# Side-chain replacements in a minibinder against a KANL3/Tex30 hydrolase-like protein

The starting design was a 64-residue minibinder that laid one of its β-strands between two strands of its target, a KANL3/Tex30 alpha/beta hydrolase-like domain-containing protein from Pseudomonadota. All structures and binding effects described here were predicted by computation, and none was measured.

Target sequence: METITTGLVSEGIRVARFEFPYMAKRRVTGRKAGPDRMSVLRDTWFKVVETIDTEILVVGGKSMGGRIASMIADEIDAAGLVCLGYPFHPPGKPEKLRTEHLENLQTPALFCQGERDIFGTRSEIVSYSLSAQIRFLWAIDGDHSFKPRKKSGRTLEQNLDEAIKSIANFVT

Starting binder sequence: GRVPPVIEDVFFDEDTGILEVRLRLGDIPIRSYERVARTEEEERRLRERRRRFIVLNQLSEDDV

Backbone model:
């Protein structure tokens, strides 16, 4: 997340990052609280978006953060959605898909996804029924954090740089 | 109603030209980042891009 943020800001794009309340509590207390209820996660997004004053608003996040953003993007009338490692299903349970709301997504979206992401591989995703608004940038040989295997000849830096460039082109 | 954000910290990196503002909106910590134009040439290059704001949820590695 830090590398993506720095890269986008260097391109002249403003970036805001926020934590859900349960994440802030985990950081402050050191205790492992469970995630907030969906209603709280949604409310948090609306509050943050209301605070941000901009002509062109893009929402997103990594993993669950991106998934929650994808559920509210149409409702807040975002100009775009960016998901970094969308968790399409739990590991080992490919039938438990989290794609129903993505089938009719109206918000233009860029999904940056590792080819070997255990939450949804490239080979699995080609069979999914997804909105025509969704485009993919594949992190070559990348896992859930875009990290390739050493033998691939790719580096994490290469995958992150390609993601930054793709996101910057998508939002401009 | 609305709760106004509280500015907790401001950092400026002179090497990158990146301004970081740390805010808190009630229980919600927010970090805002932008590149500050230091010349008229940079201002021209950044003008259109700065009209865009990407808002990202900060991740938990434990949650999917």
């Amino acid at each position: 997340m830090e590398t993506i943020t720095t890269g986008l800001v260097s391109e002249g794009i403003r970036v805001a990052r926020f934590e859900f309340p349960y994440m802030a509590k985990r950081r402050v207390t050191g205790r492992k609280a469970g995630p907030d209820r969906m209603s709280v996660l949604r409310d948090t997004w609306f509050k943050v978006v209301e605070t941000i004053d901009t002509e062109i608003l893009v929402v997103g996040g990594k993993s669950m953060g991106g998934r929650i953003a994808s559920m509210i993007a149409d409702e807040i009338d975002a100009a775009g959605l960016v998901c970094l490692g969308y968790p399409f299903h739990p590991p080992g349970k490919p039938e438990k898909l989290r794609t129903e709301h993505l089938e009719n997504l109206q918000t233009p979206a860029l999904f940056c996804q590792g080819e070997r992401d255990i939450f949804g591989t490239r080979s699995e995703i080609v069979s999914y029924s997804l909105s025509a608004q969704i485009r993919f940038l594949w992190a070559i040989d990348g896992d859930h954090s875009f990290k390739p295997r050493k033998k691939s000849g790719r580096t994490l830096e290469q995958n992150l740089d390609e993601a930054i460039k793709s996101i910057a082109n998508f939002v401009t | 109603g609305r709760v106004p954000p509280v500015i907790e910290d401001v950092f400026f990196d002179e090497d990158t030209g990146i301004l970081e503002v740390r805010l808190r909106l009630g229980d919600i910590p927010i970090r805002s980042y932008e590149r500050v134009a230091r010349t008229e040439e940079e201002e021209r290059r950044l003008r259109e891009r700065r009209r865009r704001f990407i808002v990202l949820n900060q991740l938990s590695e434990d949650d999917v």

The inserted strand, binder Arg52–Gln58, formed backbone hydrogen bonds with target Arg14–Phe18 on one side and target Ile56–Gly60 on the other. A second binder strand, Ile28–Arg35, paired with target Val15–Glu19, and the binder's tail reached target Tyr22 and Phe119. Each design was compared with its parent, the best design up to that point. Replaced residues always belong to the binder.

## 1. Arg50→Glu and Leu56→Glu

With Arg50→Glu and Leu56→Glu, the modelled interface deteriorated sharply. Arg50 had hydrogen-bonded through its backbone to target Gly12 and Arg14, whereas Glu50 made no stable contact. Glu56 lost the leucine's packing against target Met1 and its backbone pairing with target Ala16 and Phe18. A carboxylate is costly to bury among nonpolar groups, although either replacement could have contributed. Neither was kept.

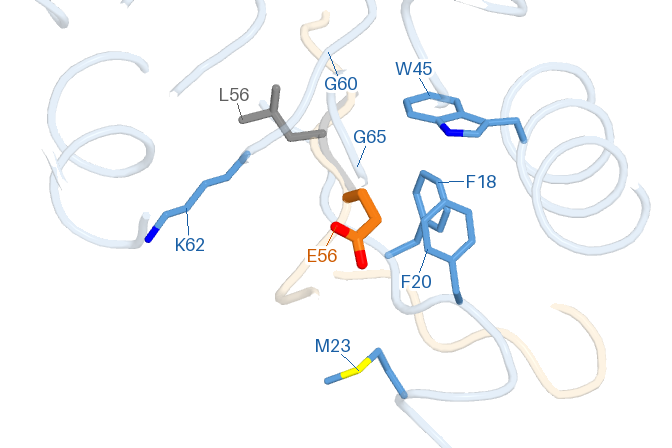
Leu56→Glu near target Phe18, Trp45, Gly60 and Lys62, with the old side chain in gray, the new one in orange and target residues in blue. These views use one predicted model apiece and draw its polar contacts as dashes; some don't hold up in repeat predictions, and the text doesn't count them.

## 2. Ile28→Tyr and Ile54→Pro

The design carrying Ile28→Tyr and Ile54→Pro greatly underperformed in silico and was discarded. Tyr28 reached target Pro21 but left the hydrophobic Phe18 and Val48. In the inserted strand, Pro54 lost packing against target Val58 and backbone pairing with target Arg14. Proline has no amide hydrogen to donate, which probably made it a poor fit for a strand paired on both edges.

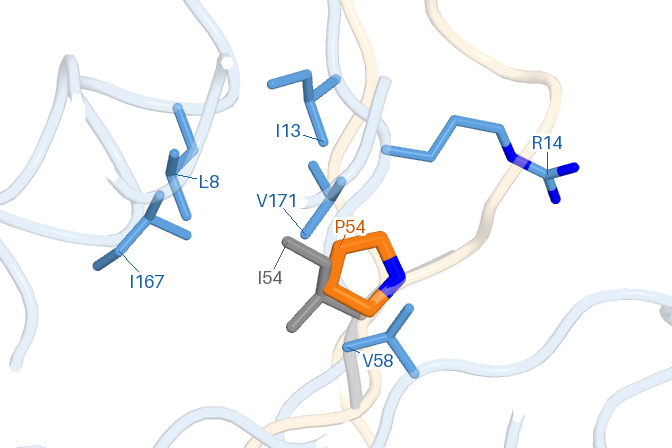
Ile54→Pro among target Ile13, Arg14, Val58 and Val171.

## 3. Ile28→Met and Arg52→Asn

Combining Ile28→Met with Arg52→Asn was computed to be unfavorable, and the parent was retained. Met28 preserved most of the isoleucine's contacts, except that with target Lys47. Asn52 still paired with target Arg14 but no longer touched target Val171 or Thr172, plausibly because it was too short to reach the target's C-terminus.

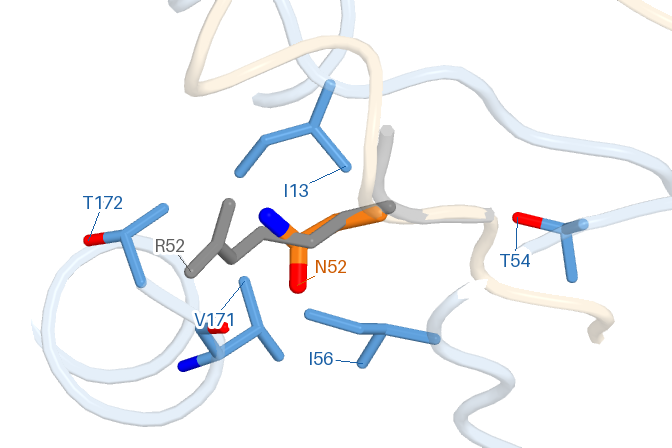
Arg52→Asn beside target Ile56, Val171 and Thr172.

## 4. Ser60→Ile and Asp62→Gln

Ser60→Ile and Asp62→Gln left the modelled interaction about as strong as before and were not adopted. Ile60 gave up the serine's contact with target Met23. Gln62, being neutral, lost the salt bridge to target Lys32 and only grazed target Arg26. These tail contacts therefore appeared to contribute little.

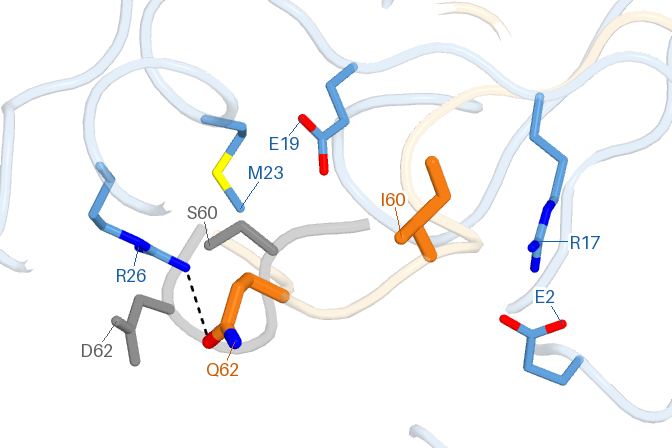
Ser60→Ile and Asp62→Gln near target Glu19, Met23 and Arg26, with the parent binder superimposed on the new pose.

## 5. Glu34→Thr and Leu56→Phe

The modelled interface improved with Glu34→Thr and Leu56→Phe, and this design became the parent. Thr34 lay against target Arg14, as the glutamate had. Phe56 preserved the backbone pairing and, in place of target Met1, contacted target Leu8, Val15 and Val82. The aromatic ring probably filled this hydrophobic space more completely than leucine, although the strand-favoring threonine may also have helped.

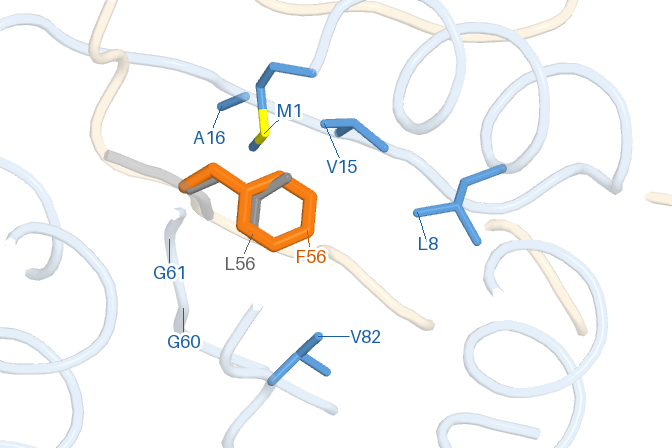
Leu56→Phe among target Met1, Leu8, Val15, Gly60 and Val82.

## 6. Ile18→Leu and Ser60→Trp

Ile18→Leu with Ser60→Trp performed like the parent in silico and was not carried forward. Leu18 rested on target Val9 just as its isomer had. Ser60 had only brushed target Met23 in this parent, and Trp60 found no lasting partner, so the added bulk apparently went unused.

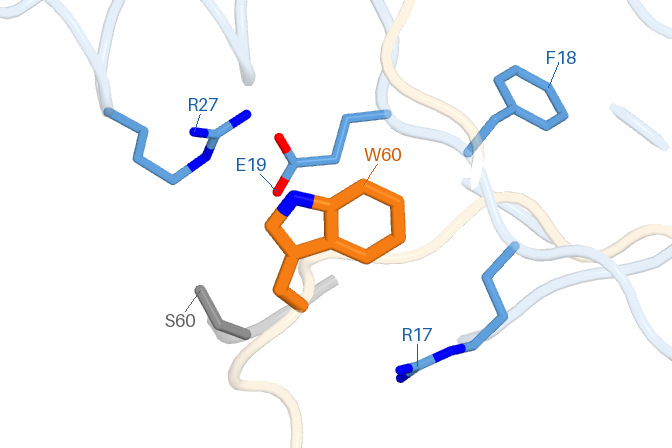
Ser60→Trp near target Arg17, Glu19 and Arg27, with the parent binder overlaid on the new pose.

## 7. Ile18→Phe and Ile54→Trp

After Ile18→Phe and Ile54→Trp, the modelled interaction got weaker, and both were dropped. Phe18 spread onto target Thr6 and Ser10, while Trp54 added target Leu8, Val15, Val82 and Ile167 to the isoleucine's partners. Binder Tyr33, however, lost its packing on target Val9. The larger rings may have crowded the interface, since touching more of the target brought no predicted benefit.

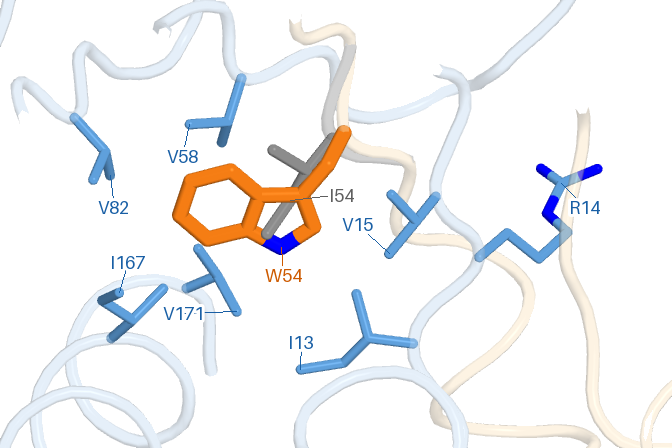
Ile54→Trp among target Ile13, Val15, Val58, Val82, Ile167 and Val171.

## 8. Arg2→Gln and Phe53→Tyr

The pair Arg2→Gln and Phe53→Tyr was computed to be roughly neutral, and the parent stood. Arg2 had scarcely met target Glu50, whereas Gln2 lay against it and hydrogen-bonded to target Thr51 and the Lys47 backbone. Such peripheral bonds may gain little over bonds to water. Tyr53 reproduced the phenylalanine's contacts, including those with target Ala16 and Ile52, and its hydroxyl added no hydrogen bond to the target.

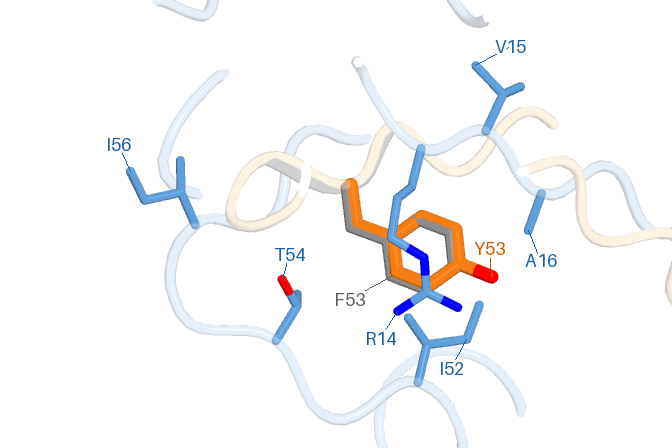
Phe53→Tyr beside target Arg14, Ala16, Ile52 and Thr54.

## 9. Ile30→Asn and Tyr33→Val

Ile30→Asn together with Tyr33→Val was computed to be strongly unfavorable and was rejected. The binder could not be placed reliably, so its new contacts were unknown. In the parent, Ile30 had covered target Val48, and Tyr33 had lain against target Thr5, Val9 and Arg17 while hydrogen-bonding to the arginine. Making one residue polar and the other smaller probably undermined the second strand's hold.

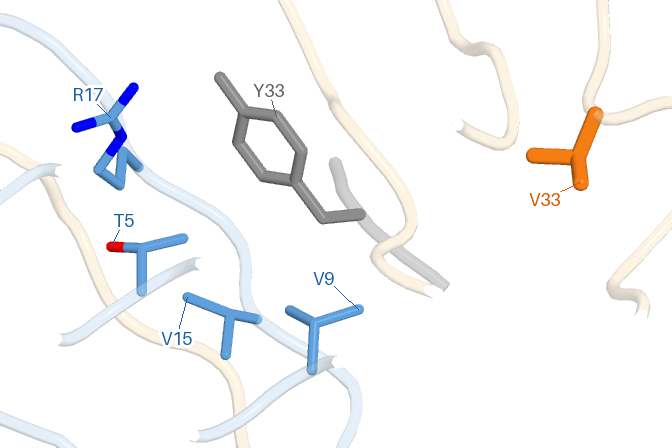
Tyr33→Val near target Thr5, Val9, Val15 and Arg17, with the variant superimposed on the parent's pose.

## 10. Val55→Tyr and Asp63→Ala

The design with Val55→Tyr and Asp63→Ala underperformed in silico and was set aside. Tyr55 kept the valine's contacts with target Phe18, Trp45 and Ile52 and extended to target Val48 and Thr51, while binder Ile30 lost its contact with that Val48. Ala63 could form neither the aspartate's hydrogen bond to target Tyr22 nor its salt bridge to target Arg26. Crowding, the lost polar bonds, or both could have been responsible.

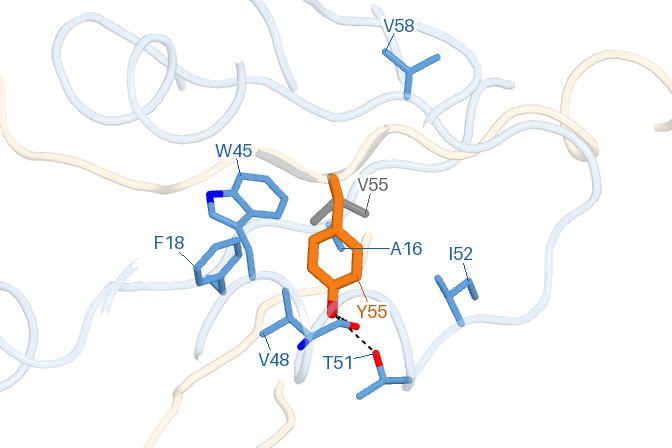
Val55→Tyr among target Phe18, Trp45, Val48, Thr51 and Ile52.

## 11. Ile28→Pro and Phe53→Tyr

A large deterioration of the modelled interface followed Ile28→Pro and Phe53→Tyr, so neither was retained. Pro28 touched only target Glu19, abandoning target Phe18, Thr44, Lys47 and Val48, and binder Pro29 lost its backbone pairing with that glutamate. Tyr53 again matched the phenylalanine's contacts. Because it had been tolerated in design 8, the proline was the likelier cause.

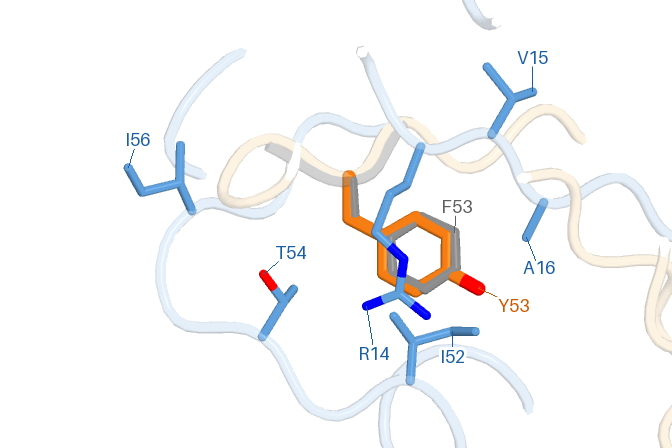
Phe53→Tyr alongside target Arg14, Val15, Ala16, Ile52 and Thr54.

## 12. Ile54→Trp and Gln58→Arg

Ile54→Trp and Gln58→Arg weakened the modelled interaction and were not kept. This time Trp54 left target Ile13 and Val171 for a site including target Ile4, Leu8 and Val82, and binder Phe56 lost contact with that Val82. As in design 7, the indole may have been too bulky. Arg58 turned the glutamine's contact with target Glu19 into a salt bridge, but it also brought positive charge close to target Arg17.

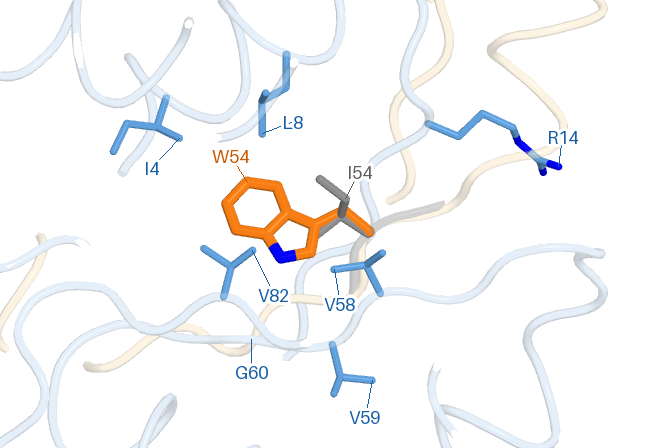
Ile54→Trp among target Ile4, Leu8, Val58, Val59 and Val82.

## 13. Thr34→Phe and Phe53→Met

Introducing Thr34→Phe and Phe53→Met was computed to be unfavorable, leaving the parent in place. Phe34 simply took over the threonine's contact with target Arg14. Met53 lost target Val15, and nearby binder Arg52 slipped away from target Val171. A flexible methionine may have supported this end of the strand less well than a ring, although the two replacements were not separated.

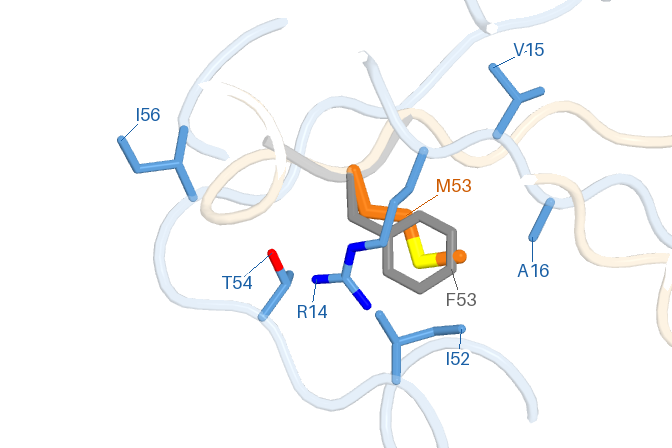
Phe53→Met beside target Arg14, Val15, Ala16 and Ile52.

## 14. Gly17→Arg and Asn57→Gly

The design bearing Gly17→Arg and Asn57→Gly outperformed its parent in silico and succeeded it. Binder position 17 made no consistent target contact before or after. Gly57 kept its backbone pairing with target Gly60 but shed the asparagine's contacts with target Phe18, Phe20, Trp45 and Gly65. These losses did not explain the gain. Removing a polar amide from a tight, aromatic site may have helped, as might an effect of the arginine on the binder's own fold.

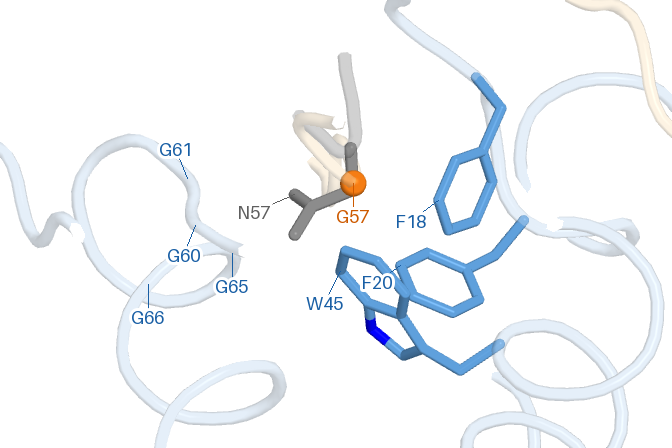
Asn57→Gly near target Phe18, Phe20, Trp45, Gly60 and Gly65.

## 15. Arg49→Lys and Val64→Leu

The modelled interface was no better or worse with Arg49→Lys and Val64→Leu, which were not adopted. Lys49 stayed against target Gly12 but lost the arginine's salt bridge and hydrogen bond to target Glu11. Leu64 kept the valine's contact with target Phe119 and added target Ser63 and His144. The effects were either small or offset each other.

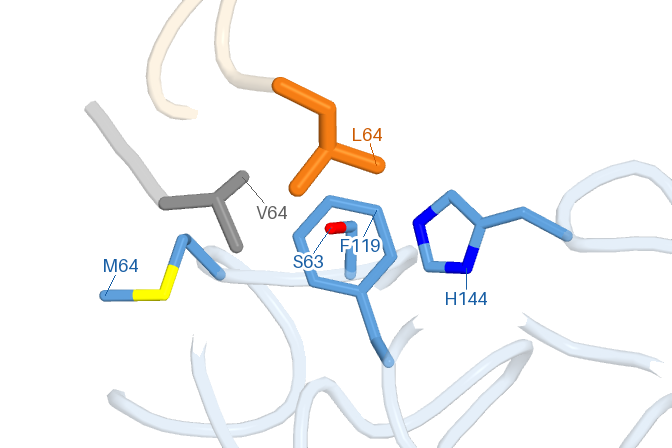
Val64→Leu near target Ser63, Phe119 and His144, with the parent binder superimposed on the new pose.

## 16. Arg52→His and Val64→Glu

With Arg52→His and Val64→Glu, the design matched the parent in silico without displacing it. Unlike the asparagine of design 3, His52 retained the arginine's contacts with target Val171 and Thr172, suggesting that reach mattered more than a fixed positive charge. Glu64 remained on target Phe119 and hydrogen-bonded to target Ser63 and Arg98, with no evident net benefit.

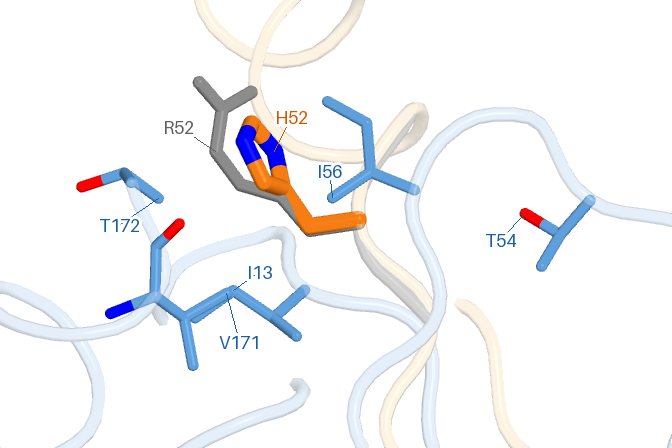
Arg52→His beside target Ile56, Val171 and Thr172.

## 17. Arg49→Lys and Glu61→Ala

Arg49→Lys and Glu61→Ala were computed to make little difference, and the parent was again retained. Lys49 once more lost the bonds to target Glu11, while Ala61 gave up only a marginal contact with target Lys62. Together with design 15, this suggested that the Glu11 salt bridge was dispensable.

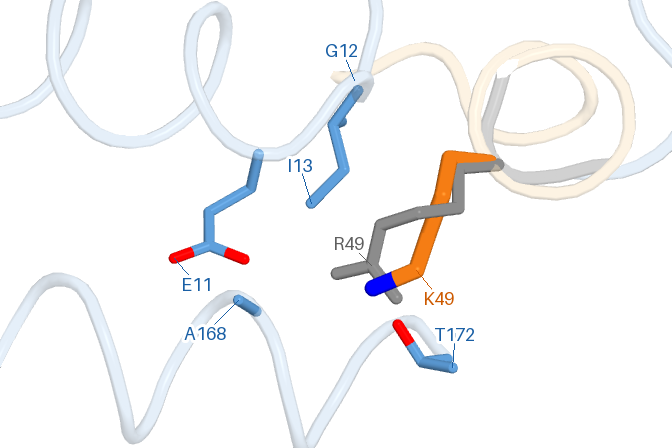
Arg49→Lys near target Glu11, Gly12 and Thr172.

## 18. Phe56→Ser and Gly57→Tyr

The modelled interaction became weaker with Phe56→Ser and Gly57→Tyr, and both were rejected. Ser56 maintained the backbone pairing but lost all the ring's packing, including that against target Met1, Leu8 and Val15. Tyr57 contacted target Phe20, Tyr22 and Met23 but no longer paired with target Gly60, and binder Leu59 lost its hold on target Phe20 and Tyr22. An emptied hydrophobic site and a crowded neighboring one were both plausible causes.

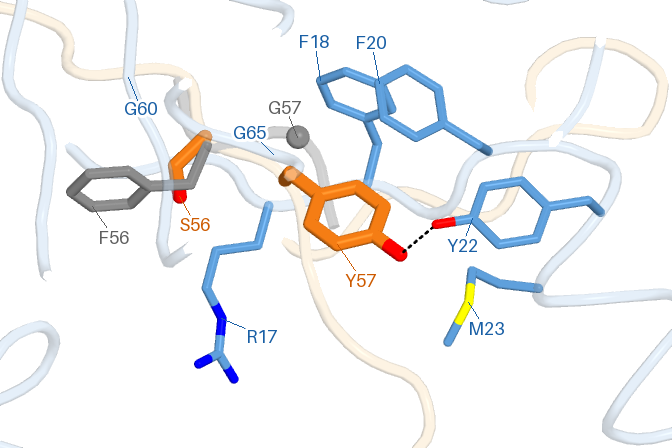
Phe56→Ser and Gly57→Tyr near target Phe18, Phe20, Tyr22, Met23 and Gly60.

## The final design and what the target favors

Design 14 was the best overall. It carried Gly17→Arg, Glu34→Thr, Leu56→Phe and Asn57→Gly, outperformed the starting design in silico, and had a confidently predicted interface.

Final binder sequence: GRVPPVIEDVFFDEDTRILEVRLRLGDIPIRSYTRVARTEEEERRLRERRRRFIVFGQLSEDDV

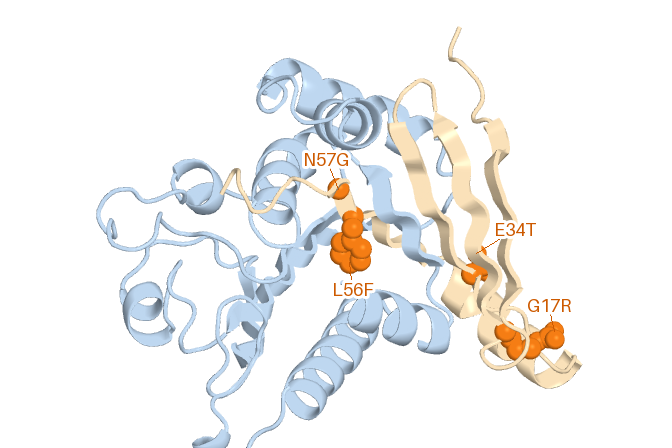
The final complex, with the target in pale blue, the binder in pale orange and side chains that differ from the start as orange spheres.

Because replacements came in pairs, preferences at single positions remained inferences. The predictions favored an interface built on binder strand 52–58, with backbone pairing intact on both edges. Along it, they favored a residue able to reach the target's C-terminus at 52 (Arg or His), an aromatic ring at 53, and compact branched side chains at 54 and 55 (Ile and Val). Phe was preferred at 56, facing target Leu8 and Val15, and Gly at 57, next to target Gly60.

On the second strand, the predictions favored keeping Ile28 and Ile30 against target Phe18 and Val48, and Tyr33 against target Thr5, Val9 and Arg17. Binder positions 2, 49, 60–62 and 64 tolerated the replacements tried but offered no computed gain.

The predictions argued against proline in either strand, charged or small polar residues at 56, and large rings at 54, 55 or 57. Fitting the hydrophobic spaces while preserving the strand pairing appeared to matter more than adding bulk or peripheral polar bonds.